The target was a DUF2384 domain-containing protein from Pseudomonas.

Target sequence: MDAVDLPRMSVPALMEYLRAADGVSVSLERYLQVFAMHPETLAARAGVTCRELSHTPESAPVQAFIRDALRVVLMLAESGSSLDRVIFCFRNEPLPAFDYRTAEELVSAGKTDHVLQFIESWLAGAQG

Starting minibinder sequence: MSAEEMKEKIKELVEEMKEKVKHPFKILEKLIEEAKEIDEMSEEELRKLLYYAEMLHYVFVPR

All structures and binding outcomes described here came from computation, not from experiment.

Mutating binder valine 59 to leucine in the starting design, which served as the first reference, was predicted to shift binding unfavorably. From helix 3, Val59 had packed against target Met15, Leu70 and Arg71, and its backbone had hydrogen-bonded to Arg71. Leu59 kept Met15 and Leu70 and reached Arg67, but lost both interactions with Arg71. The longer side chain probably fitted less well and displaced the backbone. Valine was retained.

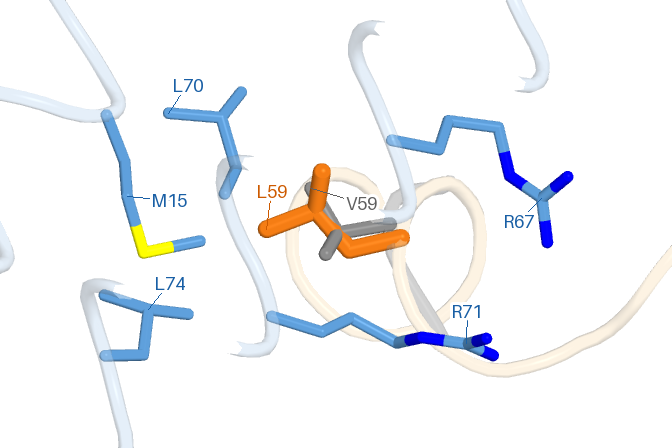
Valine 59 to leucine near target Met15, Arg67, Leu70 and Arg71, with the old side chain gray, the new one orange and target residues blue. In every panel, a dashed line is a polar contact in that particular model; some don't hold up in repeat predictions, and the text doesn't count them.

With lysine 22 mutated to glutamate, the binder was predicted to bind far more loosely, and no reliable bound arrangement emerged. Lys22 had made no consistent target contact, but it lay in a loop beside binder His23, which hydrogen-bonded to target Asp113. A negative charge may have been less suitable than a positive one so close to that aspartate. The mutation was dropped.

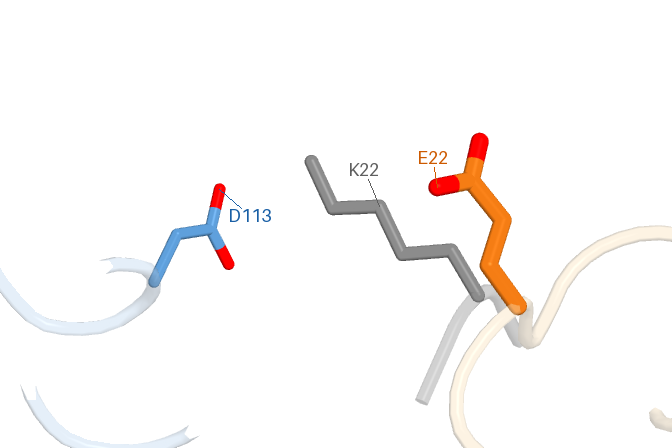
Lysine 22 to glutamate near target Asp113, with the variant laid onto the earlier design's pose.

Lysine 22 to tyrosine and tyrosine 52 to tryptophan, introduced together, strongly disfavored predicted binding. The model again failed to place the binder with confidence. This design removed the loop's Lys22 charge and enlarged the helix 3 side chain that had rested on target Pro12. Either change could have been responsible, and neither was kept.

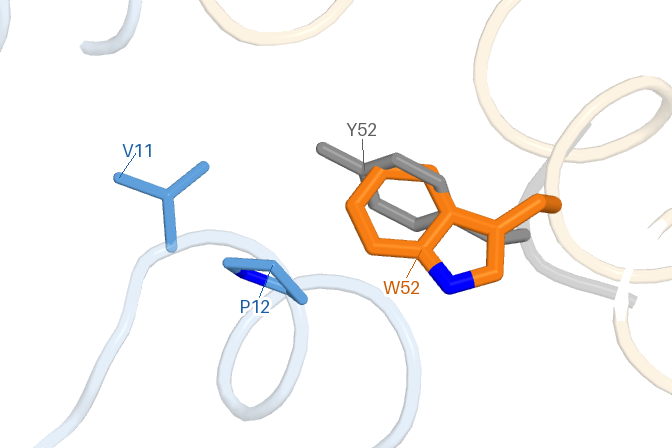
Tyrosine 52 to tryptophan near target Val11 and Pro12.

For phenylalanine 60 to leucine, the result was an improvement in predicted binding. Phe60, at the end of helix 3, had packed against target Arg71 and Leu74, whereas Leu60 only grazed them. Elsewhere, binder Phe25 gained contact with Leu74 and binder Arg63 with target Arg67. Removing the ring may have let neighboring residues settle closer to the target. This design became the reference.

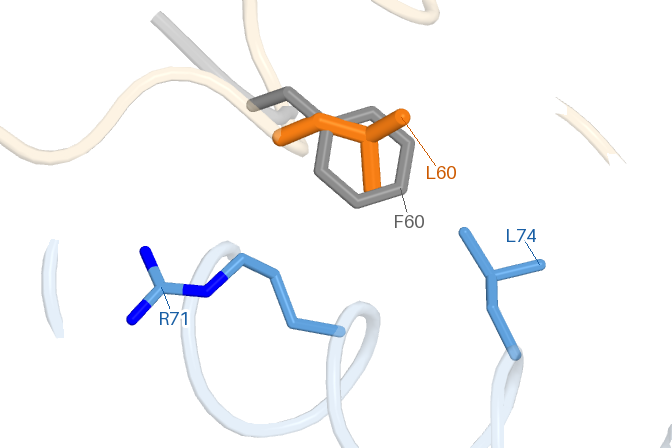
Phenylalanine 60 to leucine beside target Arg71 and Leu74.

Tyrosine 52 to isoleucine, when placed in the new reference, left predicted binding about where it was. Both side chains packed against target Pro12, suggesting that a branched aliphatic group could cover the proline about as well as an aromatic ring. The reference kept Tyr52.

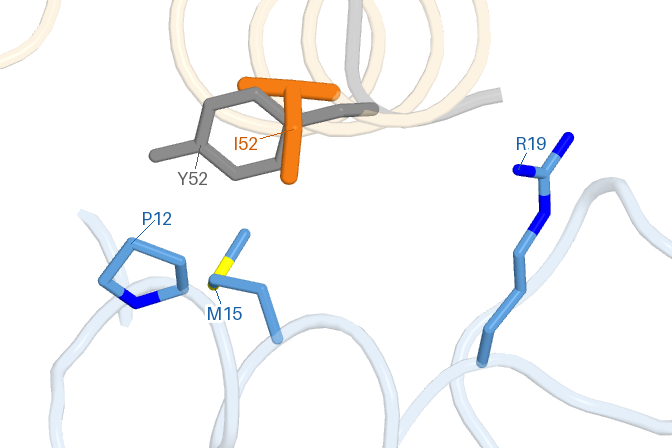
Tyrosine 52 to isoleucine near target Pro12, Met15 and Arg19.

With lysine 26 mutated to glutamine, the binder was expected to bind much like the reference. At the start of helix 2, Lys26 had packed against target Glu78 and hydrogen-bonded to it through the backbone. Gln26 did the same, so the positive charge appeared dispensable despite the nearby glutamate. The mutation was not adopted.

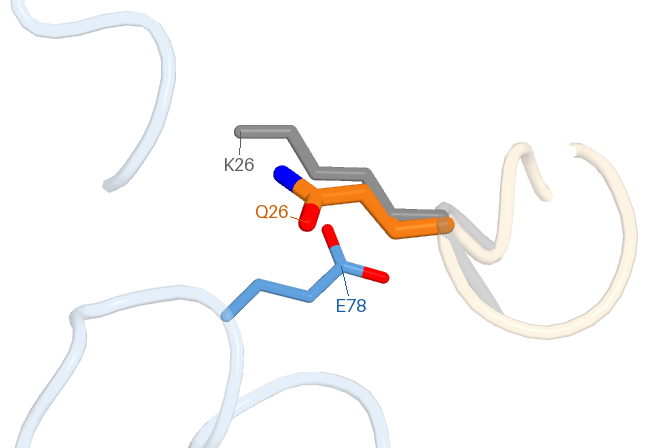
Lysine 26 to glutamine beside target Glu78.

Lysine 26 to tyrosine, at the same site, strongly disfavored binding in the model. The contacts did not explain this: the backbone hydrogen bond and packing with target Glu78 persisted, and binder Tyr52 added contact with target Met15. A bulky, rigid ring may have been harder to accommodate than a flexible chain. Lys26 remained.

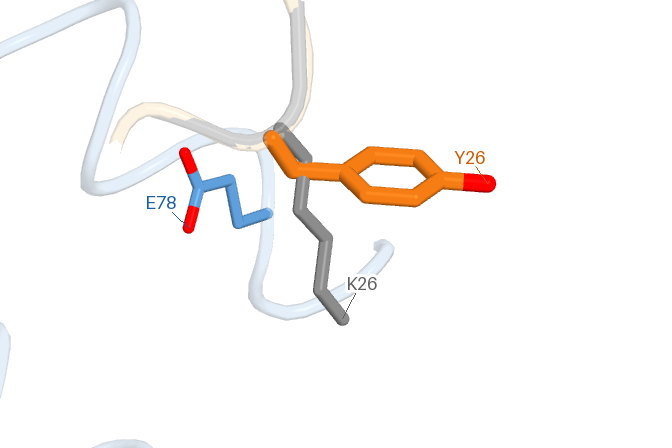
Lysine 26 to tyrosine beside target Glu78.

The finding for lysine 26 to methionine was that predicted binding held roughly steady. Met26 preserved both interactions with target Glu78, and binder Tyr52 again reached target Met15. Charged, polar and nonpolar chains had now performed similarly here, consistent with a site that needed its backbone hydrogen bond and a slender, flexible side chain. The reference was unchanged.

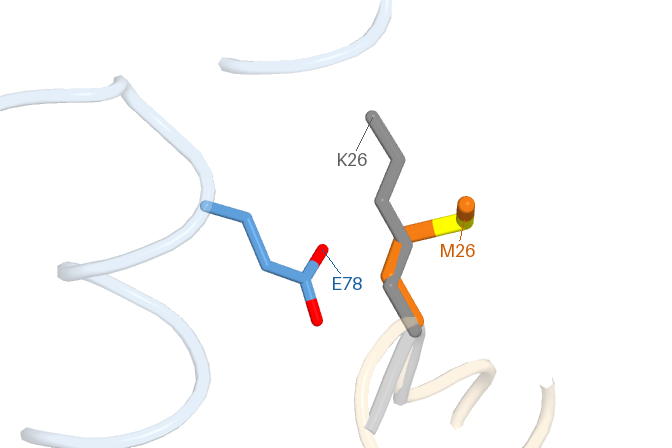
Lysine 26 to methionine beside target Glu78.

Phenylalanine 25 to isoleucine, placed in the loop before helix 2, produced no clear shift in predicted binding. Phe25 had packed against target Arg71, Leu74, Met75 and Leu116. Ile25 kept Leu74 and Met75 and gained Glu78, but no longer reached Arg71 or Leu116. Binder His23 lost its hydrogen bond to target Asp113 while gaining contact with Met75 and Gln117, and target Met15 exchanged binder Val59 for Tyr52 as a partner. The gains and losses apparently balanced, and the mutation was not carried forward.

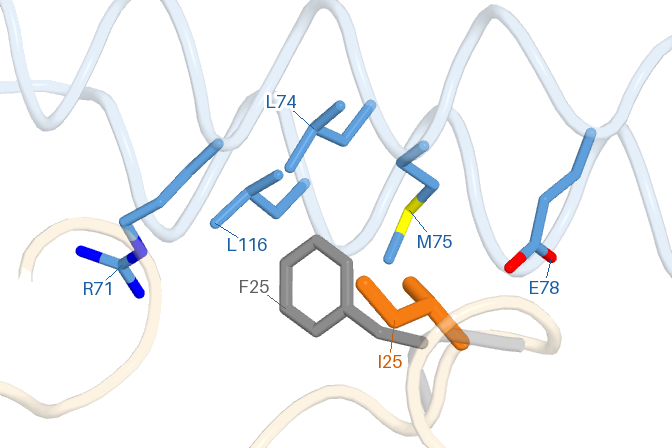
Phenylalanine 25 to isoleucine among target Arg71, Leu74, Met75, Glu78 and Leu116.

With leucine 60 mutated to isoleucine, predicted binding was about as tight as that of the reference. Like leucine, Ile60 made only marginal contact with target Arg71 and Leu74. Binder Phe25 lost target Leu116, while binder Tyr52 gained target Met15. Size seemed to matter more than branching at this position, and Leu60 stayed.

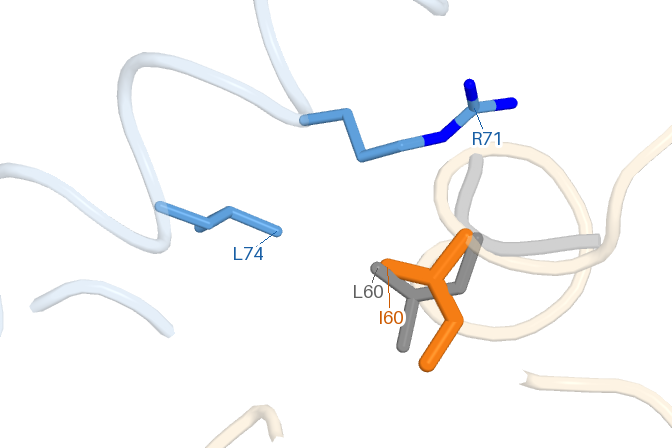
Leucine 60 to isoleucine beside target Arg71 and Leu74.

Alanine 3 to lysine, in helix 1, had an essentially neutral influence on computed binding. Neither side chain made a lasting contact with the target, so the added charge was probably too remote to matter. It was not retained.

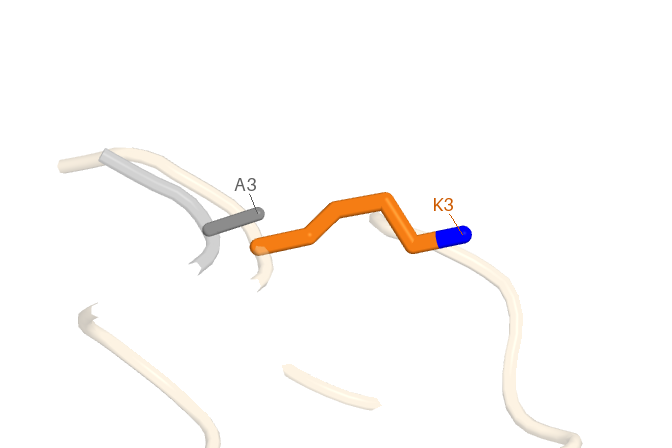
Alanine 3 to lysine, with no target residue close enough to be drawn.

For phenylalanine 25 to tyrosine combined with arginine 63 to histidine, predicted binding improved. Tyr25 still packed against target Arg71, Leu74 and Met75, and although it lost Leu116, it added a hydrogen bond to the Arg71 backbone. At the binder's C terminus, Arg63 had held a positive charge close to target Arg67. His63 kept the packing there and replaced that likely repulsion with a hydrogen bond. Binder His23 and Tyr52 also gained contact with target Met75 and Met15, respectively. Both mutations were chemically plausible contributors, but their effects could not be separated. This design became the reference.

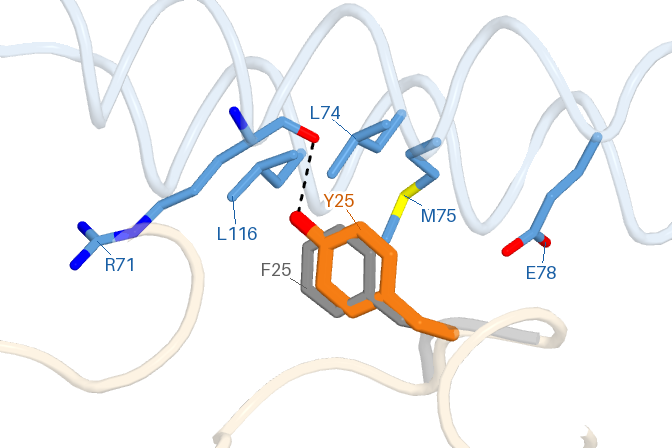
Phenylalanine 25 to tyrosine among target Arg71, Leu74, Met75, Glu78 and Leu116.

Tyrosine 52 to phenylalanine and methionine 55 to leucine, placed together in this reference, shifted predicted binding very unfavorably. Phe52 kept target Pro12 but lost Met15, while Leu55 packed against Met15 and Arg19 as methionine had. Binder Ile27 lost target Leu74 and gained Pro12, and binder Tyr51 gained target Glu16. These modest rearrangements did not readily explain so large a decline. The earlier tolerance of isoleucine at position 52 cast some suspicion on Leu55, without isolating it. Both mutations were discarded.

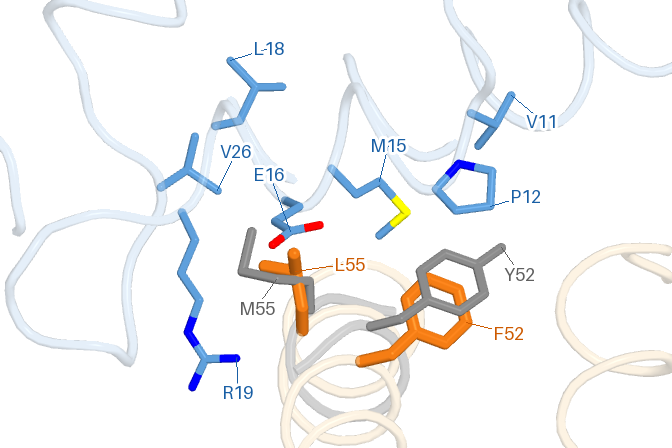
Methionine 55 to leucine and tyrosine 52 to phenylalanine near target Pro12, Met15, Glu16 and Arg19.

With leucine 60 mutated to tyrosine, the binder was predicted to bind far more loosely and could not be positioned reliably. Leu60 had only brushed target Arg71 and Leu74. Since both aliphatic residues had fared well here and phenylalanine less well, an aromatic ring probably crowded the site, perhaps more so with Tyr25 occupying the same patch. Leu60 was kept.

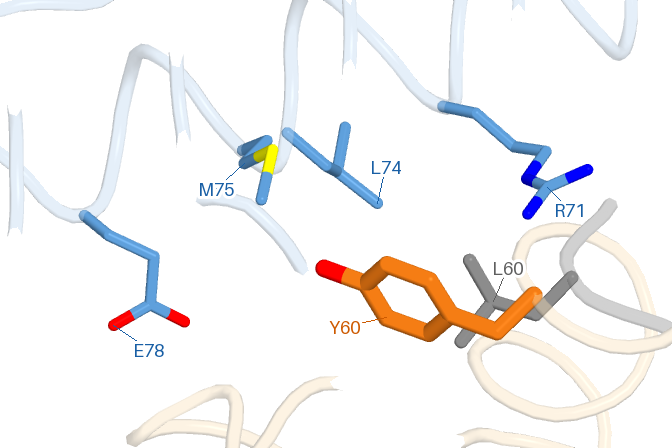
Leucine 60 to tyrosine near target Arg71, Leu74, Met75 and Glu78.

Tyrosine 25 to valine together with methionine 55 to lysine, both within the binding region, strongly disfavored predicted binding and left the pose uncertain. Valine lacked the reach and the hydroxyl of Tyr25, which had hydrogen-bonded to the target's Arg71 backbone. Lysine put a positive charge where Met55 had packed against target Met15 and the positively charged Arg19. This design alone could not apportion the loss, and the reference stood.

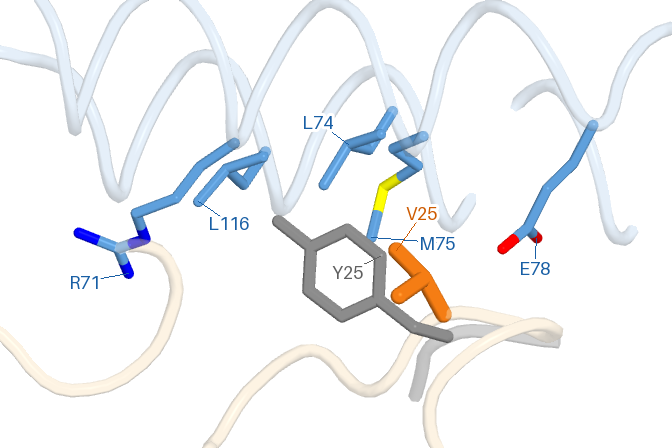
Tyrosine 25 to valine among target Arg71, Leu74, Met75, Glu78 and Leu116.

The result for proline 24 to leucine with tyrosine 25 to phenylalanine was a sharp deterioration in predicted binding, with no dependable model of the complex. Pro24 had packed against target Glu120 and may have stiffened the loop, while phenylalanine could not supply the Tyr25 hydrogen bond. Earlier designs had docked with Phe25, which pointed toward loss of the proline as the more disruptive change, although it was not tested alone. Neither mutation was adopted.

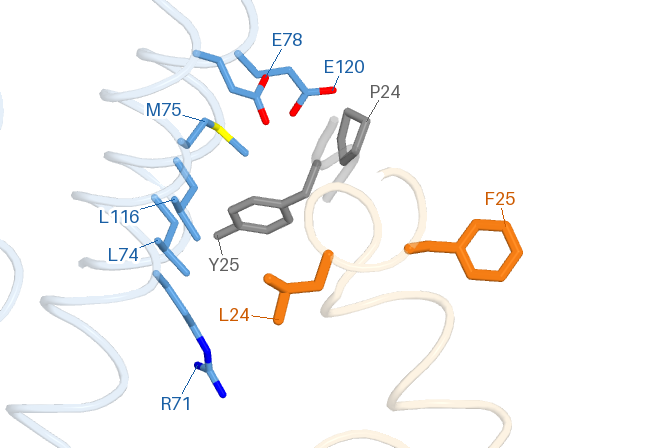
Tyrosine 25 to phenylalanine and proline 24 to leucine near target Arg71, Met75, Leu116 and Glu120, with the variant laid onto the earlier design's pose.

Tyrosine 25 to valine, placed alone in the reference, shifted predicted binding very unfavorably. Val25 packed against target Met75 and Glu78 but lost Leu74 and all interaction with Arg71. Binder His23 lost Met75 and its hydrogen bond to Asp113, and binder Pro24 lost Glu120. New contacts from His23 to target Gln117 and from binder Tyr51 to target Glu16 evidently did not compensate. Isoleucine, tolerated in an earlier reference, had also given up Arg71 and the Asp113 bond but had kept Leu74, so valine may have been too short to anchor the loop. Valine was thus damaging even without Lys55, and Tyr25 was retained.

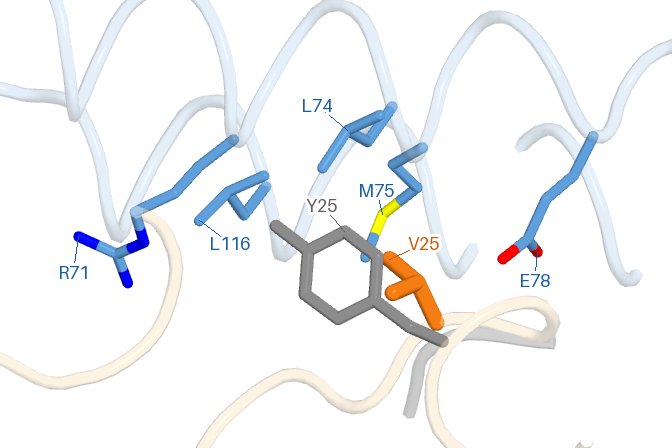
Tyrosine 25 to valine among target Arg71, Leu74, Met75, Glu78 and Leu116.

The best design overall carried phenylalanine 60 to leucine, phenylalanine 25 to tyrosine and arginine 63 to histidine. It had a confidently modelled interface and was predicted to bind far better than the starting design.

Final sequence: MSAEEMKEKIKELVEEMKEKVKHPYKILEKLIEEAKEIDEMSEEELRKLLYYAEMLHYVLVPH

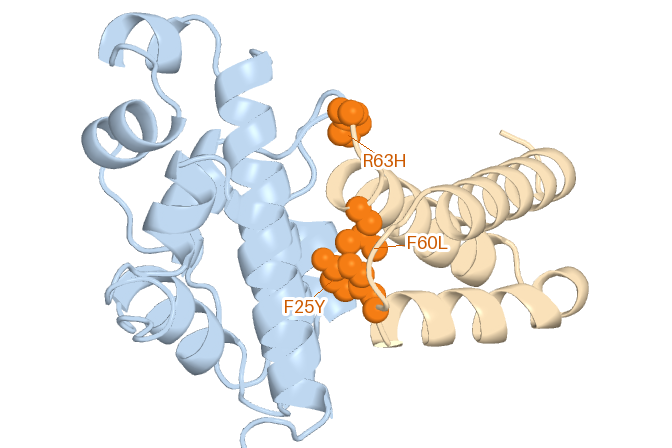
The final complex, with the target pale blue, the binder pale orange and side chains that differ from the start shown as orange spheres.

The predictions favored a binder that engaged this target through the loop leading into helix 2 and through helix 3. In the loop, position 25 needed enough hydrophobic bulk to cover target Leu74 and Met75, and the best design used a tyrosine that also hydrogen-bonded to the Arg71 backbone. Beside it, binder Lys22 formed a salt bridge with target Asp113 in the final model, His23 hydrogen-bonded to the same aspartate, and Pro24 rested on target Glu120. Position 26 held target Glu78 through its backbone and accepted lysine, glutamine or methionine.

On helix 3, the predictions favored a compact valine at position 59 against target Met15, Leu70 and Arg71, and leucine or isoleucine at 60. Position 52 accepted tyrosine or isoleucine over target Pro12. Methionine appeared safest at 55, although its replacements were tested only in pairs. Binder Glu54 formed a salt bridge with target Arg19, and Tyr58 hydrogen-bonded to target Gln63 and Arg67, but neither was varied. At the C terminus, the best design offered Arg67 a hydrogen-bonding histidine in place of a like charge.

The models disfavored glutamate at binder position 22, valine at 25, tyrosine at 26, leucine at 59 and aromatic rings at 60, and gave reason for caution in replacing Pro24.